Client: What surface of the target does the binder cover?

Consultant: A largely helical patch, with adjoining loops, on a DUF5615 family PIN-like protein from a Flavobacteriales bacterium. The binder is a nanobody. All structures and binding outcomes here are computed predictions, not measurements.

Client: The target sequence is: MSFLIDHNLSPRLVDHLGDRYPGTVHTRDLGFERSPDMEVWRHAAAQGHHILTKDTDFEQLSMLHGAPPKVVWLRVGNASTQAVITLLDRHQQEIADLLEDEERSLLALSY

The starting nanobody is: QVQLVESGGGLVQAGGSLRLSCAASRSVSRIYTMGWYRQAPGKQRELVADIFGNGMTYYADSVKGRFTIARDNAKNTAYLQMNSLKPEDTAVYYCNALIRDGGIVELWGQGTQVTVSS

A model of the two together, with the target as the first chain:
Amino acid sequence: MSFLIDHNLSPRLVDHLGDRYPGTVHTRDLGFERSPDMEVWRHAAAQGHHILTKDTDFEQLSMLHGAPPKVVWLRVGNASTQAVITLLDRHQQEIADLLEDEERSLLALSY
Amino acid sequence: QVQLVESGGGLVQAGGSLRLSCAASRSVSRIYTMGWYRQAPGKQRELVADIFGNGMTYYADSVKGRFTIARDNAKNTAYLQMNSLKPEDTAVYYCNALIRDGGIVELWGQGTQVTVSS
């Protein structure tokens, strides 16, 4: 299982998440930075990515359509990349629980 | 192996209608989505319409109000009703499905030519 990291988050998260989630990519790596959200959504589902985002648009798509893909929604403001890494590390088990639960589609994380 | 069986397509005049069909060759534990992509000559392939397991739908802006996707869950079949066809709709239409078959598996149909003449 891997992540697709939305354009509003640093591409440097690929390195951090890639160790635990091999195949993690950023929307920049795919040329999707300007693509409609549904095309990004569909691509993530097809490639077995789960979406990491700060954007409410993907939370809304998750509520309407369910998984796949699963969505990890970061309710953080203009957080540094290091703050995001710390948040993700703190919630490793919650993320793992989301990914293993076939009935869950969305996890919201905040400080 | 699960396969997608496509039917429909062909040549119609502008303003006409066509109905595409796409069926999974056998039942699977879950179908997450079924839908159509299209690719016109010299263009990138684009998602046209999708229907999700919960019945929700997606349409590209270029086809909203003209195309309707529906699914017959008992037959594992999706249908794309294409009304008010325009020459710009001319493309090869590919059925696509995401299913659960040991994991998430993406399936593609062979493609169906749709040609809309003036």

How do they meet?

Consultant: Numbering each chain sequentially, with no antibody scheme, binder T33, L47, D50 and N96 surround target R42. Binder F52 lies against target M38 and H65, while binder Y32 and I104 rest on target P68.

Client: For the first trial, what is your best estimate: do R30N, R100N and I104V strengthen, weaken or preserve binding?

Consultant: They weaken it, by this estimate. Binder R100 originally forms a salt bridge with target E102, which neutral asparagine cannot keep, and valine offers target P68 less surface than I104 does. Binder R30 has no stable contact. The variant has no reliable pose, so these explanations are inferences. The starting design remains the running best.

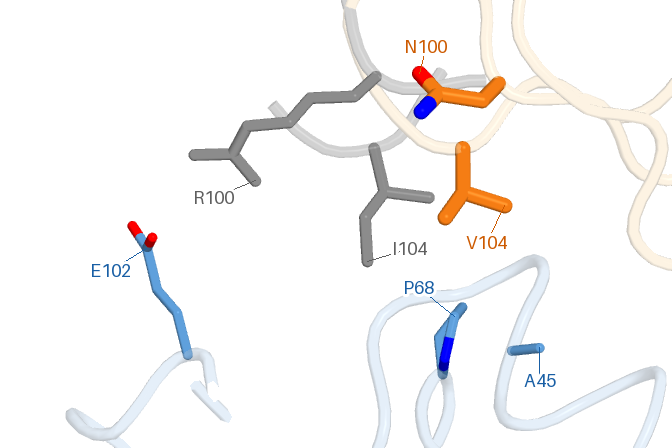
Binder I104V and R100N near target A45, P68 and E102, with old side chains gray, new ones orange and target residues blue. Each close-up shows one of several predicted models, with close polar atoms joined by dashes; the text goes by what most predictions agree on, which may be fewer bonds.

Client: Is the variant with V28I, R30N and M56L a gain or a loss, in your view?

Consultant: A large predicted gain. In CDR2, M56 touches target H65, whereas L56 reaches both L64 and H65, suggesting that branched leucine fits this patch better. Binder positions 28 and 30 make no lasting contact before or after. Elsewhere, binder Y32 gains a hydrogen bond to the target's P68 backbone, and binder Y37 and L47 settle against target R42 and M38 respectively, although the binder's T33 hydrogen bond and R100 salt bridge disappear. No substitution earns sole credit, and all three carry forward.

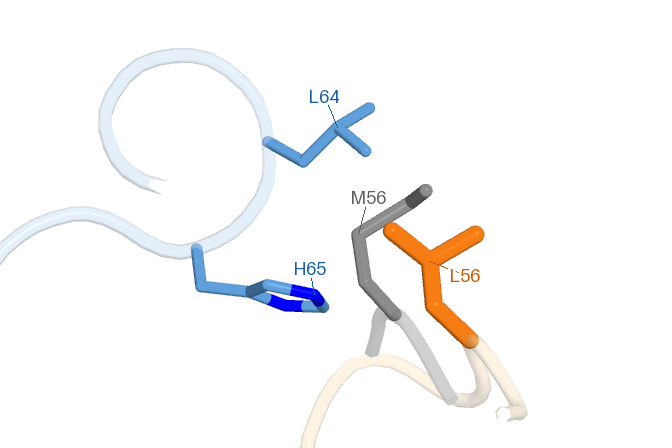
Binder M56L beside target L64 and H65.

Client: With Y32R and G35Q, does the binder become less sticky?

Consultant: Yes, far less sticky in the prediction, with no dependable pose. Binder Y32 lies against target P68 and bonds to its backbone, and flexible arginine may be a poor replacement for a ring against proline. Binder G35 only grazes target R42, but glutamine could crowd that spot. Neither is kept.

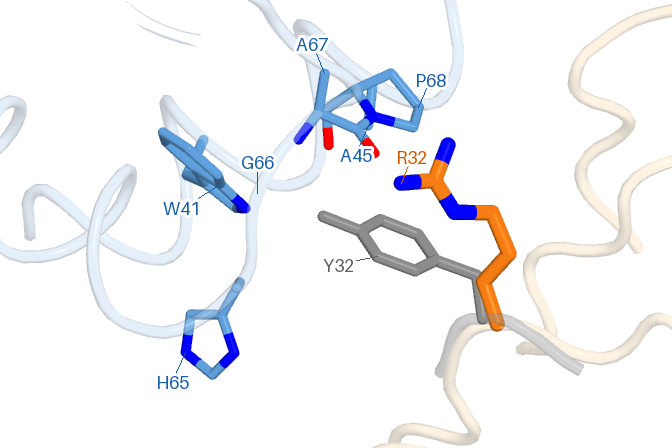
Binder Y32R laid onto the earlier pose, with target W41, A45, H65, G66, A67 and P68.

Client: Do F52Y, L56M and N96R compromise binding relative to the running best?

Consultant: Yes, they are predicted to compromise it severely. Binder N96 hydrogen-bonds with target R42, so arginine there would bring like charges together. F52Y adds a hydroxyl near target M38 and H65, and L56M removes the leucine that reaches target L64. Without a trustworthy pose, I cannot divide the blame.

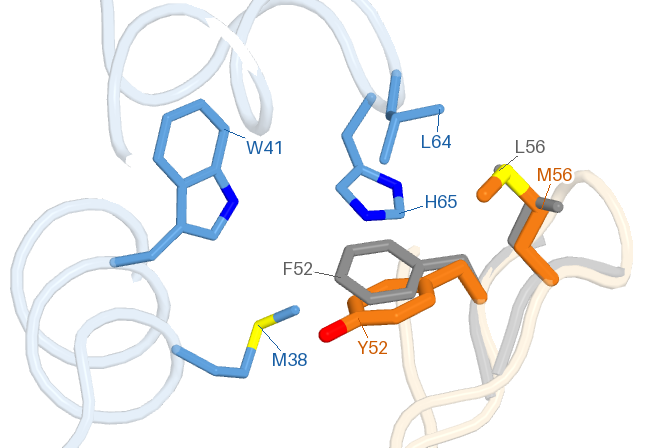
Binder F52Y and L56M laid onto the earlier pose, with target M38, W41, L64 and H65.

Client: Would swapping the running best for the Y32N, L56M variant improve our hit?

Consultant: No, expect a major setback, with no clear placement on the target. Asparagine is probably too small to reproduce the tyrosine's packing and backbone bond at target P68. Methionine may give up target L64, but the starting design docks with it, which makes Y32N my stronger suspect.

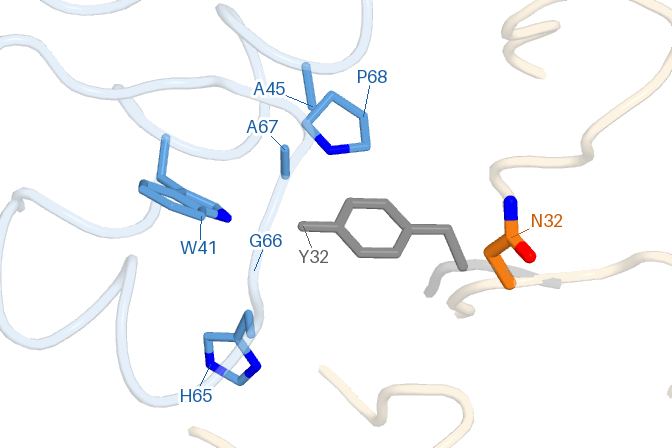
Binder Y32N laid onto the earlier pose, near target W41, A45, H65 and P68.

Client: True or false: compared with the running best, Y32I with D50R changes binding very little.

Consultant: False; predicted binding deteriorates sharply, and the pose is uncertain. Binder D50 forms a salt bridge with target R42, so reversing its charge should turn attraction into repulsion. Y32I also removes the ring and hydroxyl facing target P68. Either could be enough.

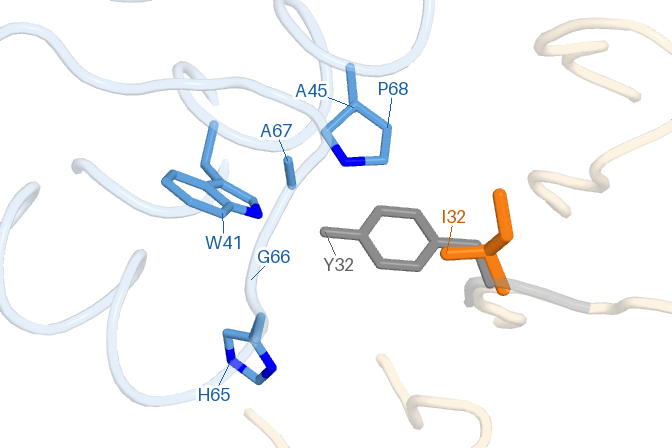
Binder Y32I laid onto the earlier pose, near target W41, A45, H65 and P68.

Client: Would you estimate that M34V and E106Q strengthen, weaken or preserve binding?

Consultant: They strengthen it, by this estimate, and both enter the running best. Binder position 34 only brushes target R42 with either side chain. Binder E106 rests on target A46, while Q106 merely skims A46 and Q47. These contacts do not explain the gain.

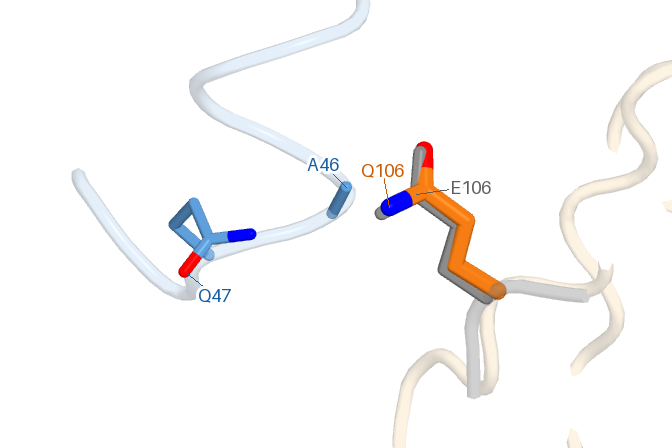
Binder E106Q beside target A46 and Q47.

Client: Do you see F52V with N96D as a gain or a loss?

Consultant: Seemingly a heavy loss, as modelled. Valine probably cannot span target M38 and H65 as binder F52 does. Aspartate might look attractive beside target R42, but it lacks the hydrogen-bond donor of the binder's N96 amide and adds an acid near binder D50. No credible pose emerges to separate these possibilities.

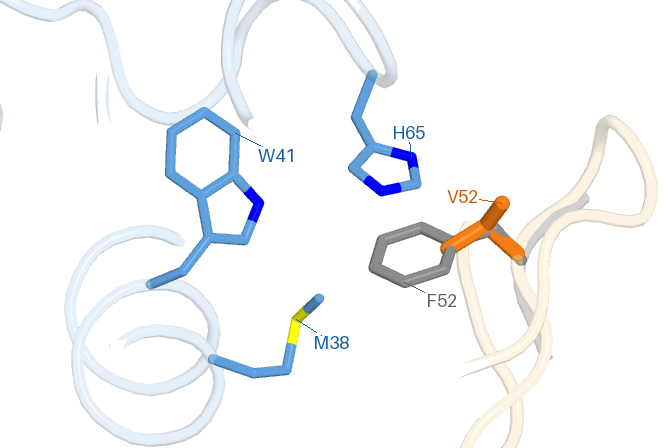
Binder F52V laid onto the earlier pose, with target M38, W41 and H65.

Client: Is the binder less sticky with D50T, N54S and R100I?

Consultant: Yes, it is predicted to be much less sticky, and it docks differently. The binder loses D50's salt bridge to target R42, along with the bonds from N54 and R100 to the target backbone at L64 and A67. Its new T50 and S54 only graze target L64 and Q60, and its I100 finds no regular partner. These polar links may together help orient the nanobody.

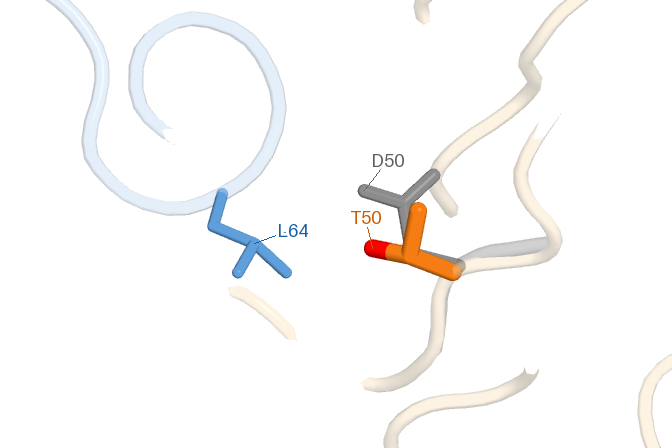
Binder D50T near target L64, with the old binder laid onto the new pose.

Client: Does F52N with L56Y compromise binding?

Consultant: Yes, badly, according to the prediction, which settles on no pose. Binder F52 and L56 together cover target M38, L64 and H65. Small, polar asparagine likely covers this largely nonpolar surface poorly, and tyrosine may be too bulky for the leucine's place.

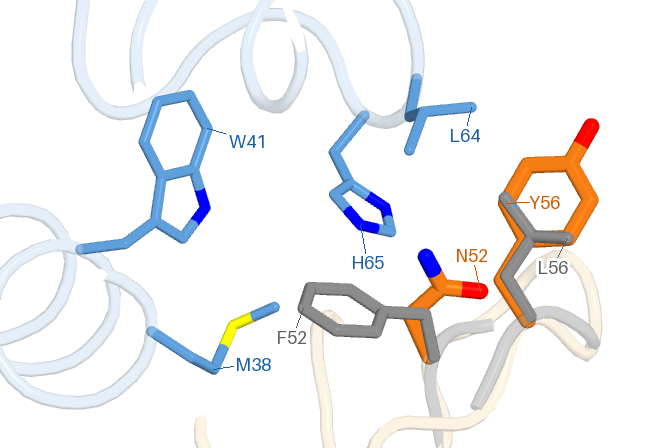
Binder F52N and L56Y laid onto the earlier pose, with target M38, W41, L64 and H65.

Client: Would adopting D50Y, Y58F and R100Q improve our hit?

Consultant: No, that is a large computed setback, in a different pose. Binder position 50 trades its salt bridge with target R42 for packing against M63 and L64 and a bond to the M63 backbone. Binder position 58 moves from target M38 to L64, and binder Q100 lacks the arginine's bond to target A67. The new contacts apparently cannot repay the loss of the original arrangement.

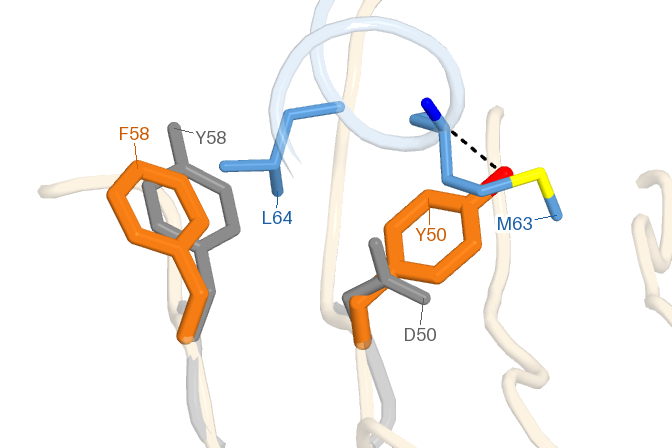
Binder D50Y and Y58F near target M63 and L64, with the old binder laid onto the new pose.

Client: True or false: Y32F, V34E and R100L make little difference.

Consultant: False; modelled binding deteriorates greatly. Binder F32 touches target P68 but, lacking a hydroxyl, loses the bonds to target W41 and the P68 backbone. R100L exchanges a bond to the target's A67 backbone for contact with P68, and binder L47 leaves target M38. Binder E34 still only brushes target R42, but this position usually faces the nanobody's core, where a charge could be costly.

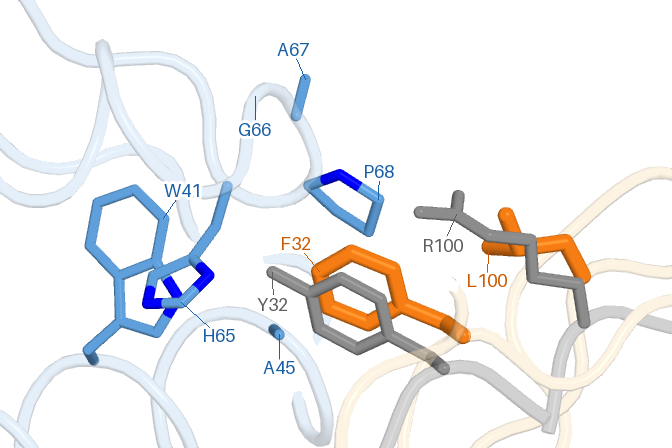
Binder Y32F and R100L with target W41, A45, H65, G66, A67 and P68.

Client: What is your estimate for T33S alone: stronger, weaker or preserved binding?

Consultant: Stronger, by this estimate, and it carries forward. In the running best, T33 leans against target R42, whereas S33 hydrogen-bonds to it. Neighbouring binder Y32 gains packing against target A45 and P68, although binder Y37 loses its packing against target R42, and binder L47 its backbone bond with target E39. This trial isolates one substitution: dropping a methyl group may let the hydroxyl and its loop sit more comfortably.

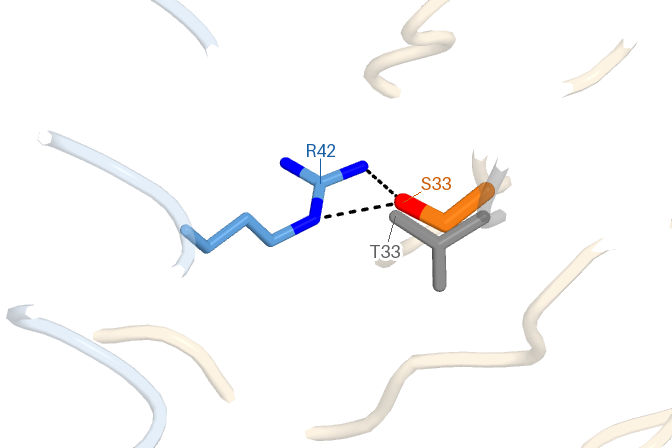
Binder T33S beside target R42.

Client: Is the I28V, S33A, Q106E variant a gain or a loss?

Consultant: Seemingly neither; a predicted wash, so the running best stands. Binder position 28 still has no persistent contact, and 106 still skims target A46 and Q47. Binder positions 33 and 37 lose their hydrogen bonds to target R42. In possible compensation, binder Y37 now lies against that arginine, and binder L47 and N54 regain backbone-mediated bonds with target E39 and L64.

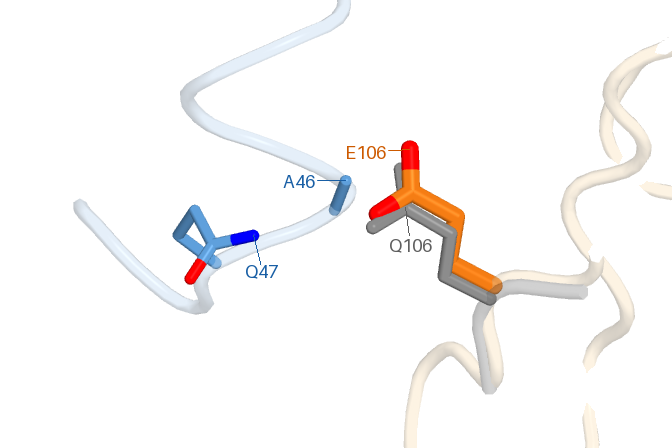
Binder Q106E beside target A46 and Q47.

Client: Do F52W and R100F make the binder less sticky?

Consultant: Yes, expect it to be far less sticky, with no convincing pose. Binder F52 fits against target M38 and H65, where tryptophan may be too large. Binder R100 has only glancing contact with target A67 and P68 by now, though phenylalanine there could disturb CDR3.

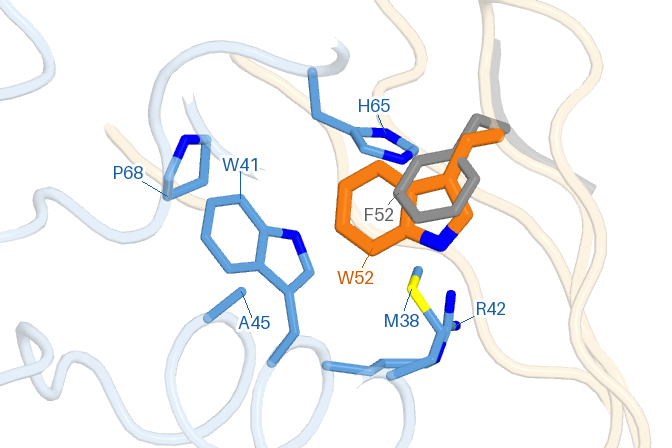
Binder F52W with target M38, W41, R42, A45, H65 and P68.

Client: Does D50Y with I104F compromise binding relative to the running best?

Consultant: Yes, predicted binding falls steeply and the pose shifts. Binder Y50 still touches target R42 but cannot form the salt bridge. Binder position 104 moves from target A45 and P68 to P36. Binder Y32 loses its packing against target P68, and binder S33 and L47 lose their hold on target R42. A new bond from binder Q106 to that arginine seems insufficient to compensate.

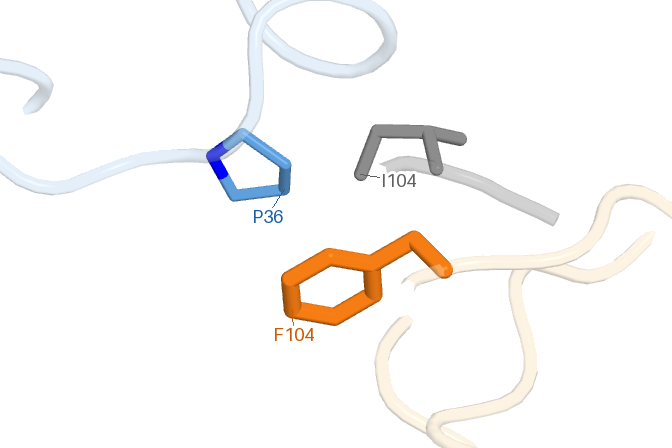
Binder I104F near target P36, with the old binder laid onto the new pose.

Client: Would switching to Y32L, F52Q and Y58F improve our hit?

Consultant: No, the prediction is a severe setback, without a reliable pose. Y32L removes the ring that meets target A45 and P68 and the hydroxyl available to W41 and the P68 backbone. F52Q puts a flexible polar chain against target M38 and H65. Y58F keeps a ring for target M38 and looks milder, but is not tested alone.

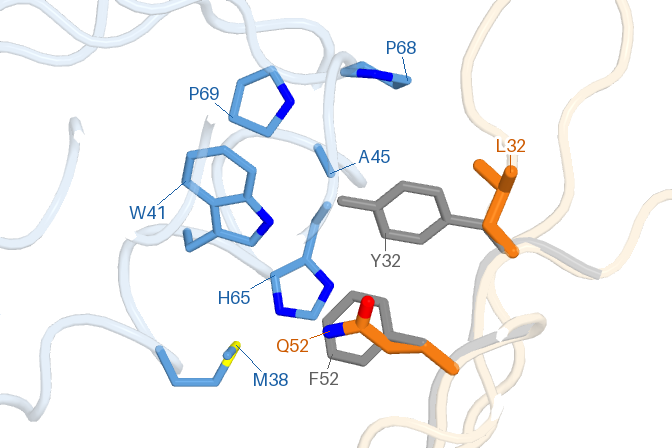
Binder Y32L and F52Q laid onto the earlier pose, with target M38, W41, A45, H65, P68 and P69.

Client: Which design is best overall?

Consultant: The one carrying V28I, R30N, T33S, M34V, M56L and E106Q. Its modelled interface is confident, and it is predicted to bind far better than the start. Its sequence is: QVQLVESGGGLVQAGGSLRLSCAASRSISNIYSVGWYRQAPGKQRELVADIFGNGLTYYADSVKGRFTIARDNAKNTAYLQMNSLKPEDTAVYYCNALIRDGGIVQLWGQGTQVTVSS

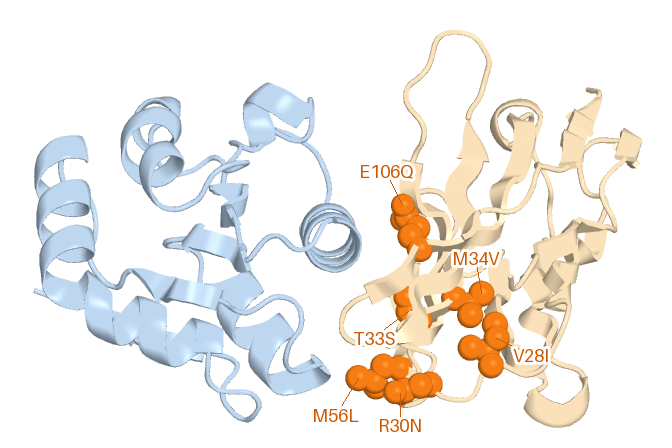
The whole final complex, with the target pale blue, the binder pale orange and side chains that differ from the start as orange spheres.

Client: What does this target want from a binder?

Consultant: The predictions favor enclosing target R42 with an acid at binder position 50, hydrogen bonds from binder N96, Y37 and S33, and packing from binder L47 and L98. Serine beats threonine at binder position 33, although an alanine-containing variant holds level.

Around that centre, they favor binder tyrosine 32 for target W41, A45 and P68, phenylalanine 52 for target M38 and H65, and leucine 56 for target L64 and H65. Binder Y58 adds cover on target M38, and binder I104 on target A45 and P68.

They disfavor binders that lose the acid at 50, replace tyrosine 32, change the size or polarity of phenylalanine 52, or put a charge at 34 or 96. Those warnings all come from combined substitutions, so each is an inference about its position.